Researcher: The binder covers a mostly helical face of an Actinomyces tetratricopeptide repeat protein, where leucines and threonines lie among acidic residues.

The target sequence is: NLANAYQAAGRLDDAITLFEQTLTDRTRILGPDHPDTLTSLHNLANAYQAAGRLDDAITLFEQTLEDSTHILGPDHPLTLTTRNNLASAYRAAGRFEEADKLFETPSDLEEGDQDSTDHDPDQETGD

The starting nanobody, numbered sequentially along its chain, is: QVQLVESGGGLVQAGGSLRLSCAASGFTISKAIMHWYRQAPGKEREWVAAIFLSGGTTHYADSVKGRFTISRDNAKNTVYLQMNSLKPEDTAVYYCNVLDFRRGSGIQEYWGQGTQVTVSA

Backbone model:
Amino acid sequence: NLANAYQAAGRLDDAITLFEQTLTDRTRILGPDHPDTLTSLHNLANAYQAAGRLDDAITLFEQTLEDSTHILGPDHPLTLTTRNNLASAYRAAGRFEEADKLFETPSDLEEGDQDSTDHDPDQETGD
Amino acid sequence: QVQLVESGGGLVQAGGSLRLSCAASGFTISKAIMHWYRQAPGKEREWVAAIFLSGGTTHYADSVKGRFTISRDNAKNTVYLQMNSLKPEDTAVYYCNVLDFRRGSGIQEYWGQGTQVTVSA
Repeated sequence: NLANAYQAAGRLDDAITLFEQTLTDRTRILGPDHPDTLTSLHNLANAYQAAGRLDDAITLFEQTLEDSTHILGPDHPLTLTTRNNLASAYRAAGRFEEADKLFETPSDLEEGDQDSTDHDPDQETGD
Repeated sequence: QVQLVESGGGLVQAGGSLRLSCAASGFTISKAIMHWYRQAPGKEREWVAAIFLSGGTTHYADSVKGRFTISRDNAKNTVYLQMNSLKPEDTAVYYCNVLDFRRGSGIQEYWGQGTQVTVSA
């Protein structure tokens, strides 16, 4: 909460310090897989992105997305928010193809999907 | 395979200095959170310092602030702990620790074998 207020007020160094301390504390006390620890990863990634530490932000967003998908599910609010923020970070880094891939449905869904506006027979794989 | 190998421990007089090294392999230290911990005989393991990701921001336990400095050499994939103004209370086995963010089975935590630091009065 205090870290979010620092970030909103533009005091990024203070926010990063507090988010890093929070992540360290939660990892020790709650464990690396706890939902609150995952939230701390996401919040720190946001602070890094705001500070221009884009590679660091992407590293933490990728881990948060992977862990929240596995632990909390693909439709959990943290997973959805992290996916959007990771896409934004990828685009800021010029990594547009990676950003776009975050929202692709698996190709096997297109072959077996009951309702898709794209049920075109031309979906066969071209070698 | 992740490995952490600590070195640089030894016997030193109070007021003296030591520099510990943690040579890492199997991952890139600038993409991880690196920690130093210590454990005195009969006590629980205690966090000492951390260095965060490529930006390299650092944090310290209150008991070591102003005396210890965590740093790293990314080209050597090695983390350091410079320990100045050592006190007998700093006597412990010092461990390097990493939180590695690259695996789909959750955050992966790895520990080194430790290096002994003994500070004589």

Modeller: Every structure and outcome here is a computed prediction, with no laboratory measurement behind it.

Researcher: What happens with Phe52 to Trp and Ser54 to Ala in the binder's CDR2?

Modeller: Phe52 rests against target Glu20 and Leu44, and Ser54 hydrogen-bonds to target Asp56. The pair is predicted to be very damaging. No reliable pose emerges; extra bulk or the missing hydroxyl could be responsible.

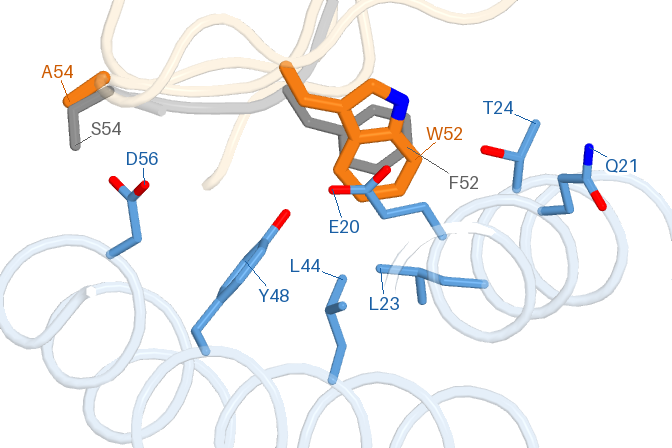
Phe52 to Trp and Ser54 to Ala, old side chains gray and new orange, with target Glu20, Leu44 and Asp56 in blue. Here and below, any dashes link polar atoms that lie close in one sampled model; the text goes by what most predictions agree on, which may be fewer bonds.

Researcher: And Ser30 to Glu, Ser54 to Glu and Arg103 to Ser?

Modeller: Ser54 bonds to target Asp56, Ser30 has no stable partner, and Arg103 grazes target Glu66. This is predicted to be damaging. Glu54 keeps the backbone hydrogen bond, but target Asp55 and Asp56 probably repel it.

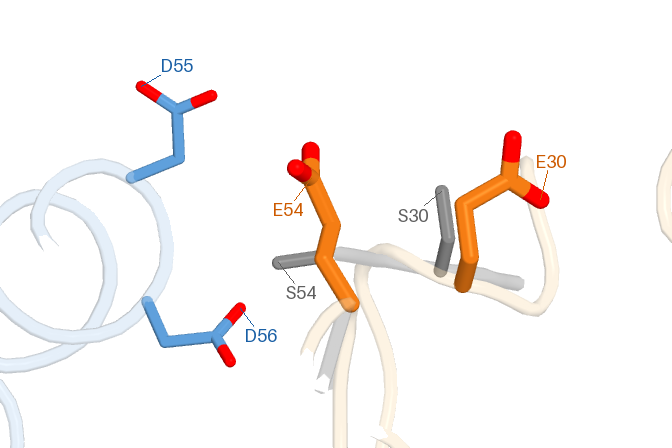
Ser54 to Glu and Ser30 to Glu, with target Asp55 and Asp56.

Researcher: What about Leu99 to Phe in CDR3?

Modeller: Leu99 leans on target Thr27. The swap is predicted to be advantageous and becomes the running best. Phe99 also reaches target Pro32, suggesting that the larger ring covers this patch more fully.

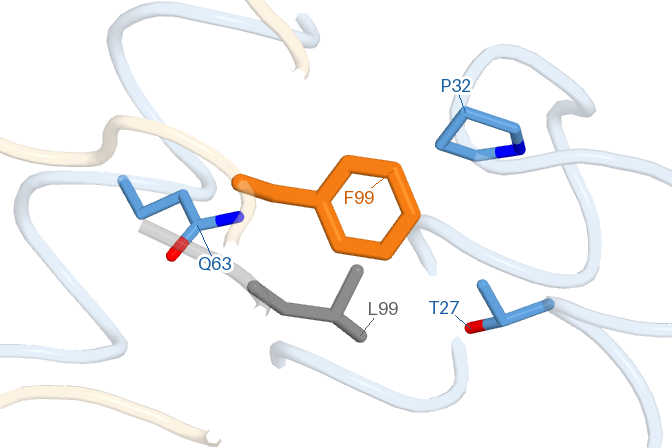
Leu99 to Phe, with target Thr27, Pro32 and Gln63.

Researcher: Lys31 to Ser with Leu53 to Met?

Modeller: Lys31, in CDR1, skims target Thr59; Leu53 meets target Tyr48, Asp56 and Leu60. Predicted to be advantageous, both swaps carry forward. Met53 keeps those contacts and adds target Thr59. Its flexible chain may fit better, though neither swap is tested alone.

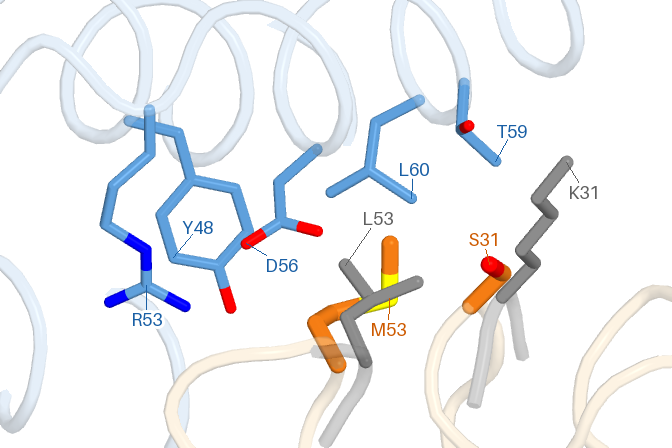
Leu53 to Met and Lys31 to Ser, with target Tyr48, Thr59 and Leu60.

Researcher: How do Ile33 to Tyr and Ile107 to Asn fare?

Modeller: Ile33 in CDR1 brushes target Leu23 and Leu60, and Ile107 in CDR3 contacts target Asp33 and Ile71. The design is predicted to be very damaging. Tyr33 meets target Leu23 and Asn107 bonds to target Pro32's backbone, but binder Phe99 leaves target Leu41. Lost nonpolar packing may outweigh the gains.

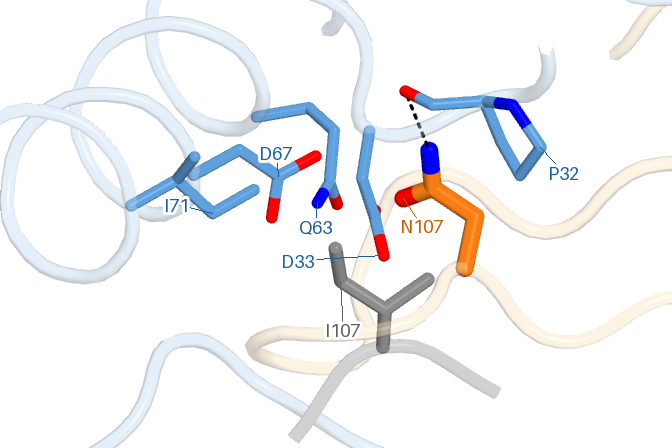
Ile107 to Asn, with target Pro32, Asp33 and Ile71.

Researcher: Ser54 to Arg, Phe99 to Tyr and Arg102 to Ser?

Modeller: Ser54 bonds to target Asp56, Phe99 now covers target Leu23, Thr27 and Leu41, and Arg102 touches target Glu66. Together they are predicted to be severely damaging. Without a dependable pose, the cause stays unresolved.

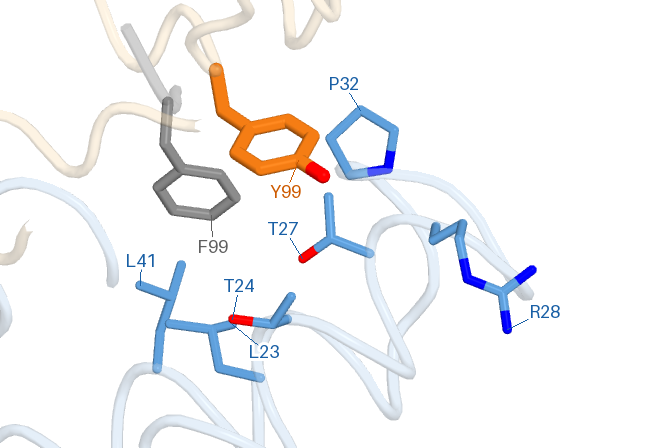
Phe99 to Tyr, with target Leu23, Thr27 and Leu41.

Researcher: What of Ser54 to Glu, His59 to Leu and Asp100 to Arg?

Modeller: Ser54 and His59 hydrogen-bond to target Asp56 and Glu20 respectively, while Asp100 lies near target Asp67. This is predicted to be very damaging. No clear pose results, perhaps because two polar contacts are disturbed at once.

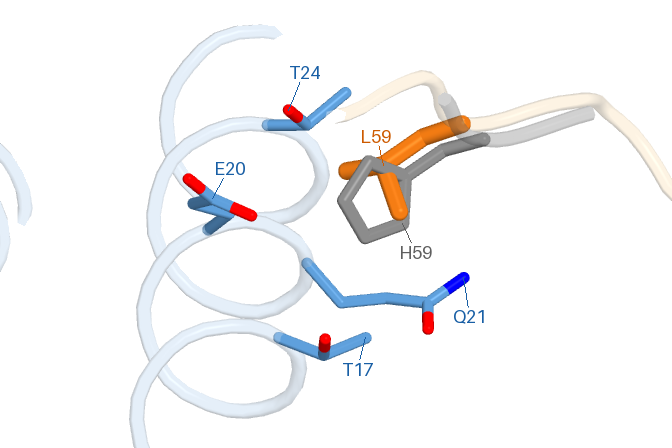
His59 to Leu, with target Thr17, Glu20 and Gln21.

Researcher: Asp100 to Tyr with Ser105 to Asp, both in CDR3?

Modeller: Asp100 faces the like charge of target Asp67, and Ser105 has no lasting contact. The swaps are predicted to be strongly damaging. Neither new residue finds a steady partner, and binder Phe99 loses target Leu41, so the loop may shift.

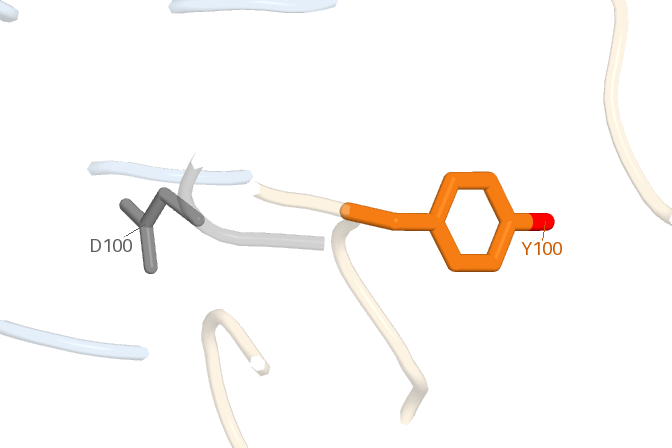
Asp100 to Tyr, with the old binder overlaid on the new pose and no target residue near enough to draw.

Researcher: And Met53 to Arg with Ser54 to Asp?

Modeller: Met53 lies against target Tyr48, Asp56, Thr59 and Leu60, and Ser54 bonds to that aspartate. The combination is predicted to be very damaging. It has no trustworthy pose; plausibly arginine suits the partly nonpolar patch poorly, or the two aspartates repel.

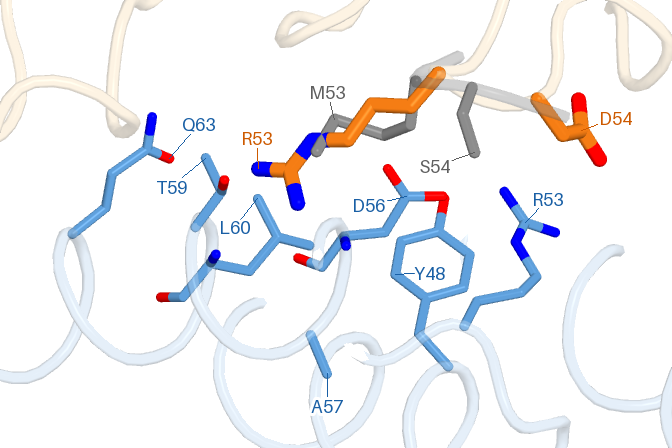
Met53 to Arg and Ser54 to Asp, overlaid on the earlier pose, with target Tyr48, Asp56 and Leu60.

Researcher: His35 to Asn, Phe52 to His and Met53 to Leu?

Modeller: His35 grazes target Thr24, Phe52 contacts target Glu20 and Leu44, and Met53 covers the patch around target Leu60. These are predicted to be severely damaging. The pose is uncertain. Earlier designs hold a pose with Leu53, which casts suspicion on the other two swaps.

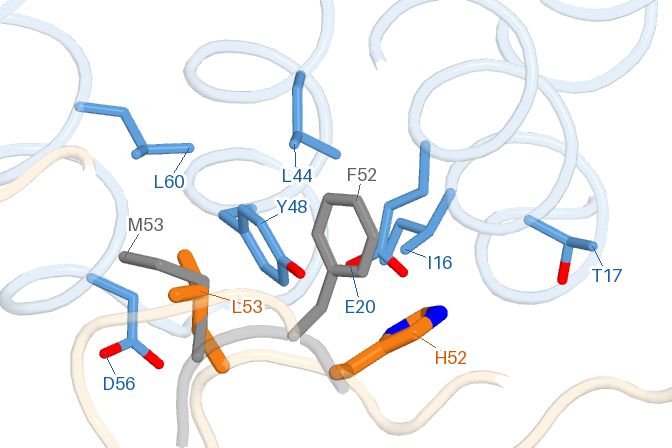
Phe52 to His and Met53 to Leu, with target Glu20, Leu44 and Leu60.

Researcher: What does Thr57 to Ile do alone?

Modeller: Thr57, in CDR2, sits against target Glu20 and hydrogen-bonds to it in some designs. The swap is predicted to be very damaging. No convincing pose remains, suggesting that a small hydroxyl side chain suits this acid better than a larger hydrocarbon.

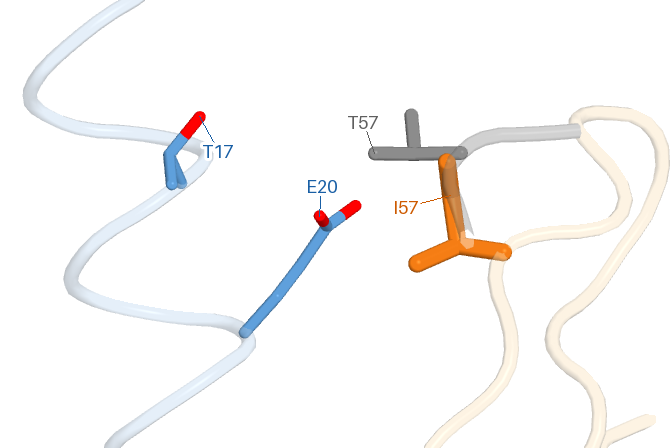
Thr57 to Ile, with target Thr17 and Glu20.

Researcher: Ser54 to Gln with Gly55 to Leu?

Modeller: Ser54 bonds to target Asp56, and Gly55 skims target Arg53 and Asp56. This design is predicted to be strongly damaging. It cannot be placed reliably; the turn may lack room for larger residues.

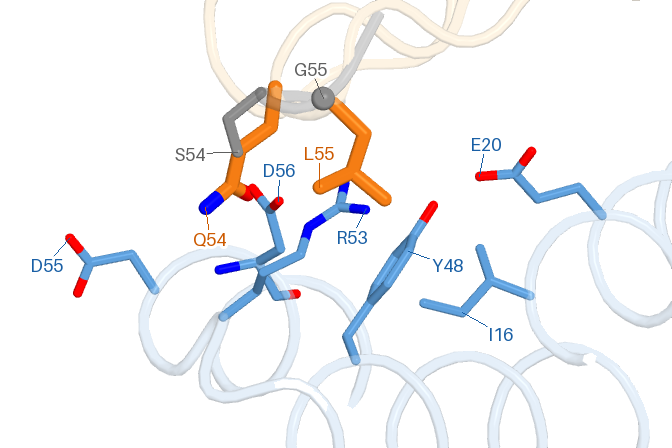
Ser54 to Gln and Gly55 to Leu, overlaid on the earlier pose, with target Arg53 and Asp56.

Researcher: Gly104 to Trp, Ser105 to Arg and Glu109 to Asp?

Modeller: In CDR3, Gly104 brushes target Glu66, Glu109 brushes target Pro32, and Ser105 has no stable partner. The trio is predicted to be advantageous and joins the running best. Trp104 spreads over target Glu66, Asp67, His70 and Ile71, hydrogen-bonding to that aspartate. Arg105 and Asp109 lack steady contacts, so the indole is a plausible contributor, though not isolated.

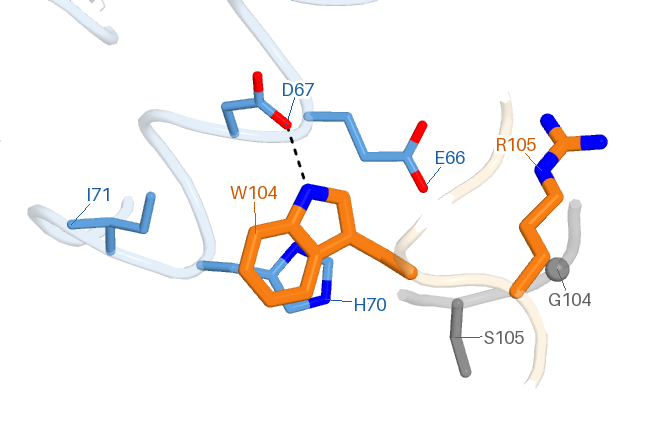
Gly104 to Trp and Ser105 to Arg, with the old binder overlaid on the new pose, beside target Glu66, Asp67, His70 and Ile71.

Researcher: And Ser54 to Arg by itself?

Modeller: Ser54 holds target Asp56 through both backbone and side chain. Replacing it is predicted to be very damaging. Arg54 forms a salt bridge with that aspartate, but approaches positively charged target Arg53, and binder Phe99 loses target Leu23 and Leu41. Serine's compact hydrogen bonding probably matters more than complementary charge.

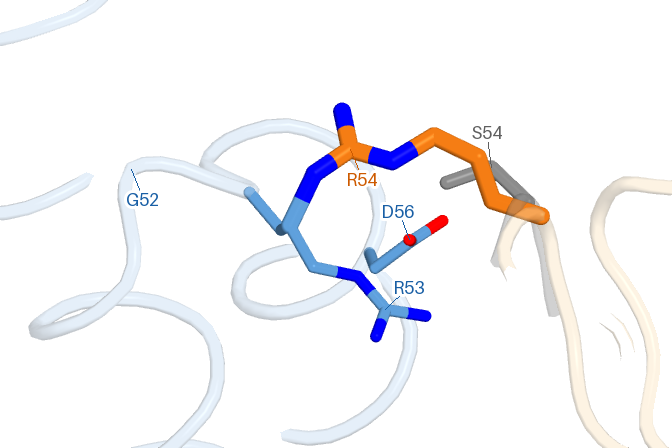
Ser54 to Arg, with target Arg53 and Asp56.

Researcher: Thr57 to Gly with Trp104 to Gly?

Modeller: Thr57 now hydrogen-bonds to target Glu20, and Trp104 covers the helix around target Asp67. Removing both side chains is predicted to be severely damaging. The glycines make little contact, and binder Ser54 loses its bonds to target Asp56, suggesting that both loops loosen.

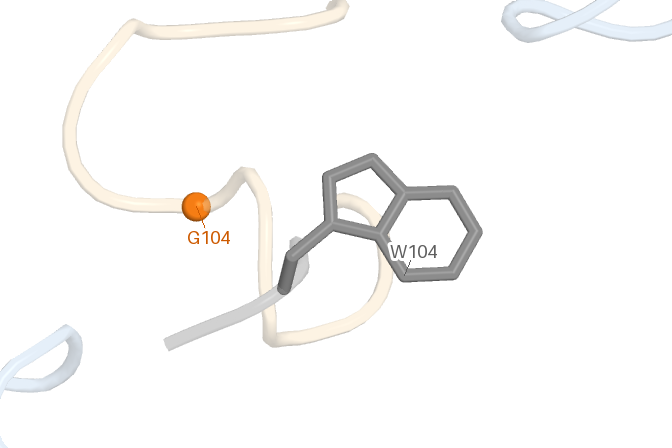
Trp104 to Gly, with the old binder overlaid on the new pose and no target residue near enough to draw.

Researcher: How about Thr57 to Arg and Phe99 to Ala?

Modeller: Thr57 bonds to target Glu20, while Phe99 rests on target Leu23, Thr27 and Leu41. The pair is predicted to be very damaging. Arg57 gains a salt bridge to target Glu20 and a hydrogen bond to target Thr17, but Ala99 has no steady contact. The missing ring may dominate, although arginine could also cost something.

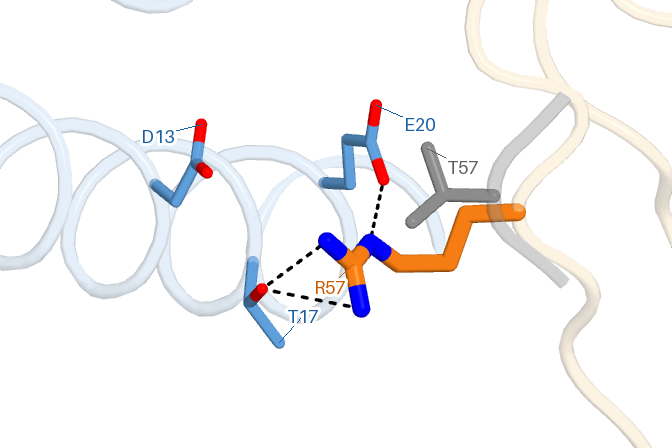
Thr57 to Arg, with target Asp13, Thr17 and Glu20.

Researcher: Which design is best overall?

Modeller: The one carrying Lys31 to Ser, Leu53 to Met, Leu99 to Phe, Gly104 to Trp, Ser105 to Arg and Glu109 to Asp. That set is predicted to be highly advantageous over the start, with a confidently modelled interface.

Its sequence is: QVQLVESGGGLVQAGGSLRLSCAASGFTISSAIMHWYRQAPGKEREWVAAIFMSGGTTHYADSVKGRFTISRDNAKNTVYLQMNSLKPEDTAVYYCNVFDFRRWRGIQDYWGQGTQVTVSA

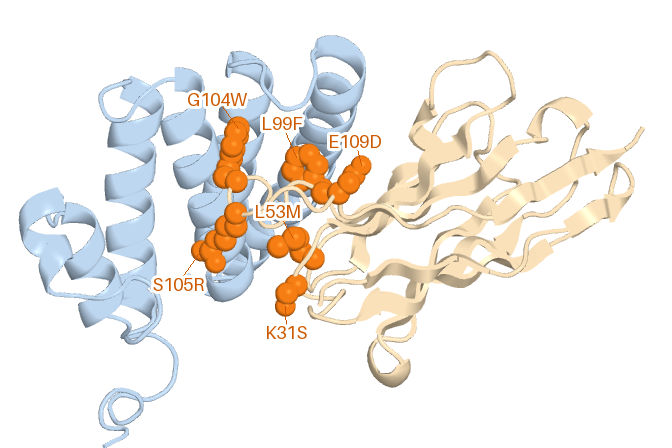
The whole final complex, target pale blue and binder pale orange, with side chains that differ from the start as orange spheres.

Researcher: What does this target want from a binder?

Modeller: The predictions favor large, mostly nonpolar side chains on its helices: Phe52 at target Leu44, Met53 at target Tyr48 and Leu60, Phe99 at target Leu23 and Leu41, and Trp104 at target His70 and Ile71. At its acids, they favor hydrogen-bond donors: Ser54 for target Asp56, and Thr57 and His59 for target Glu20.

Single swaps argue against arginine at binder position 54 and isoleucine at 57. Combined swaps suggest also avoiding acids at 54, bulk at 55, and loss of the rings at 99 and 104. Although the surface is acidic, an added salt bridge does not ensure a better predicted interface.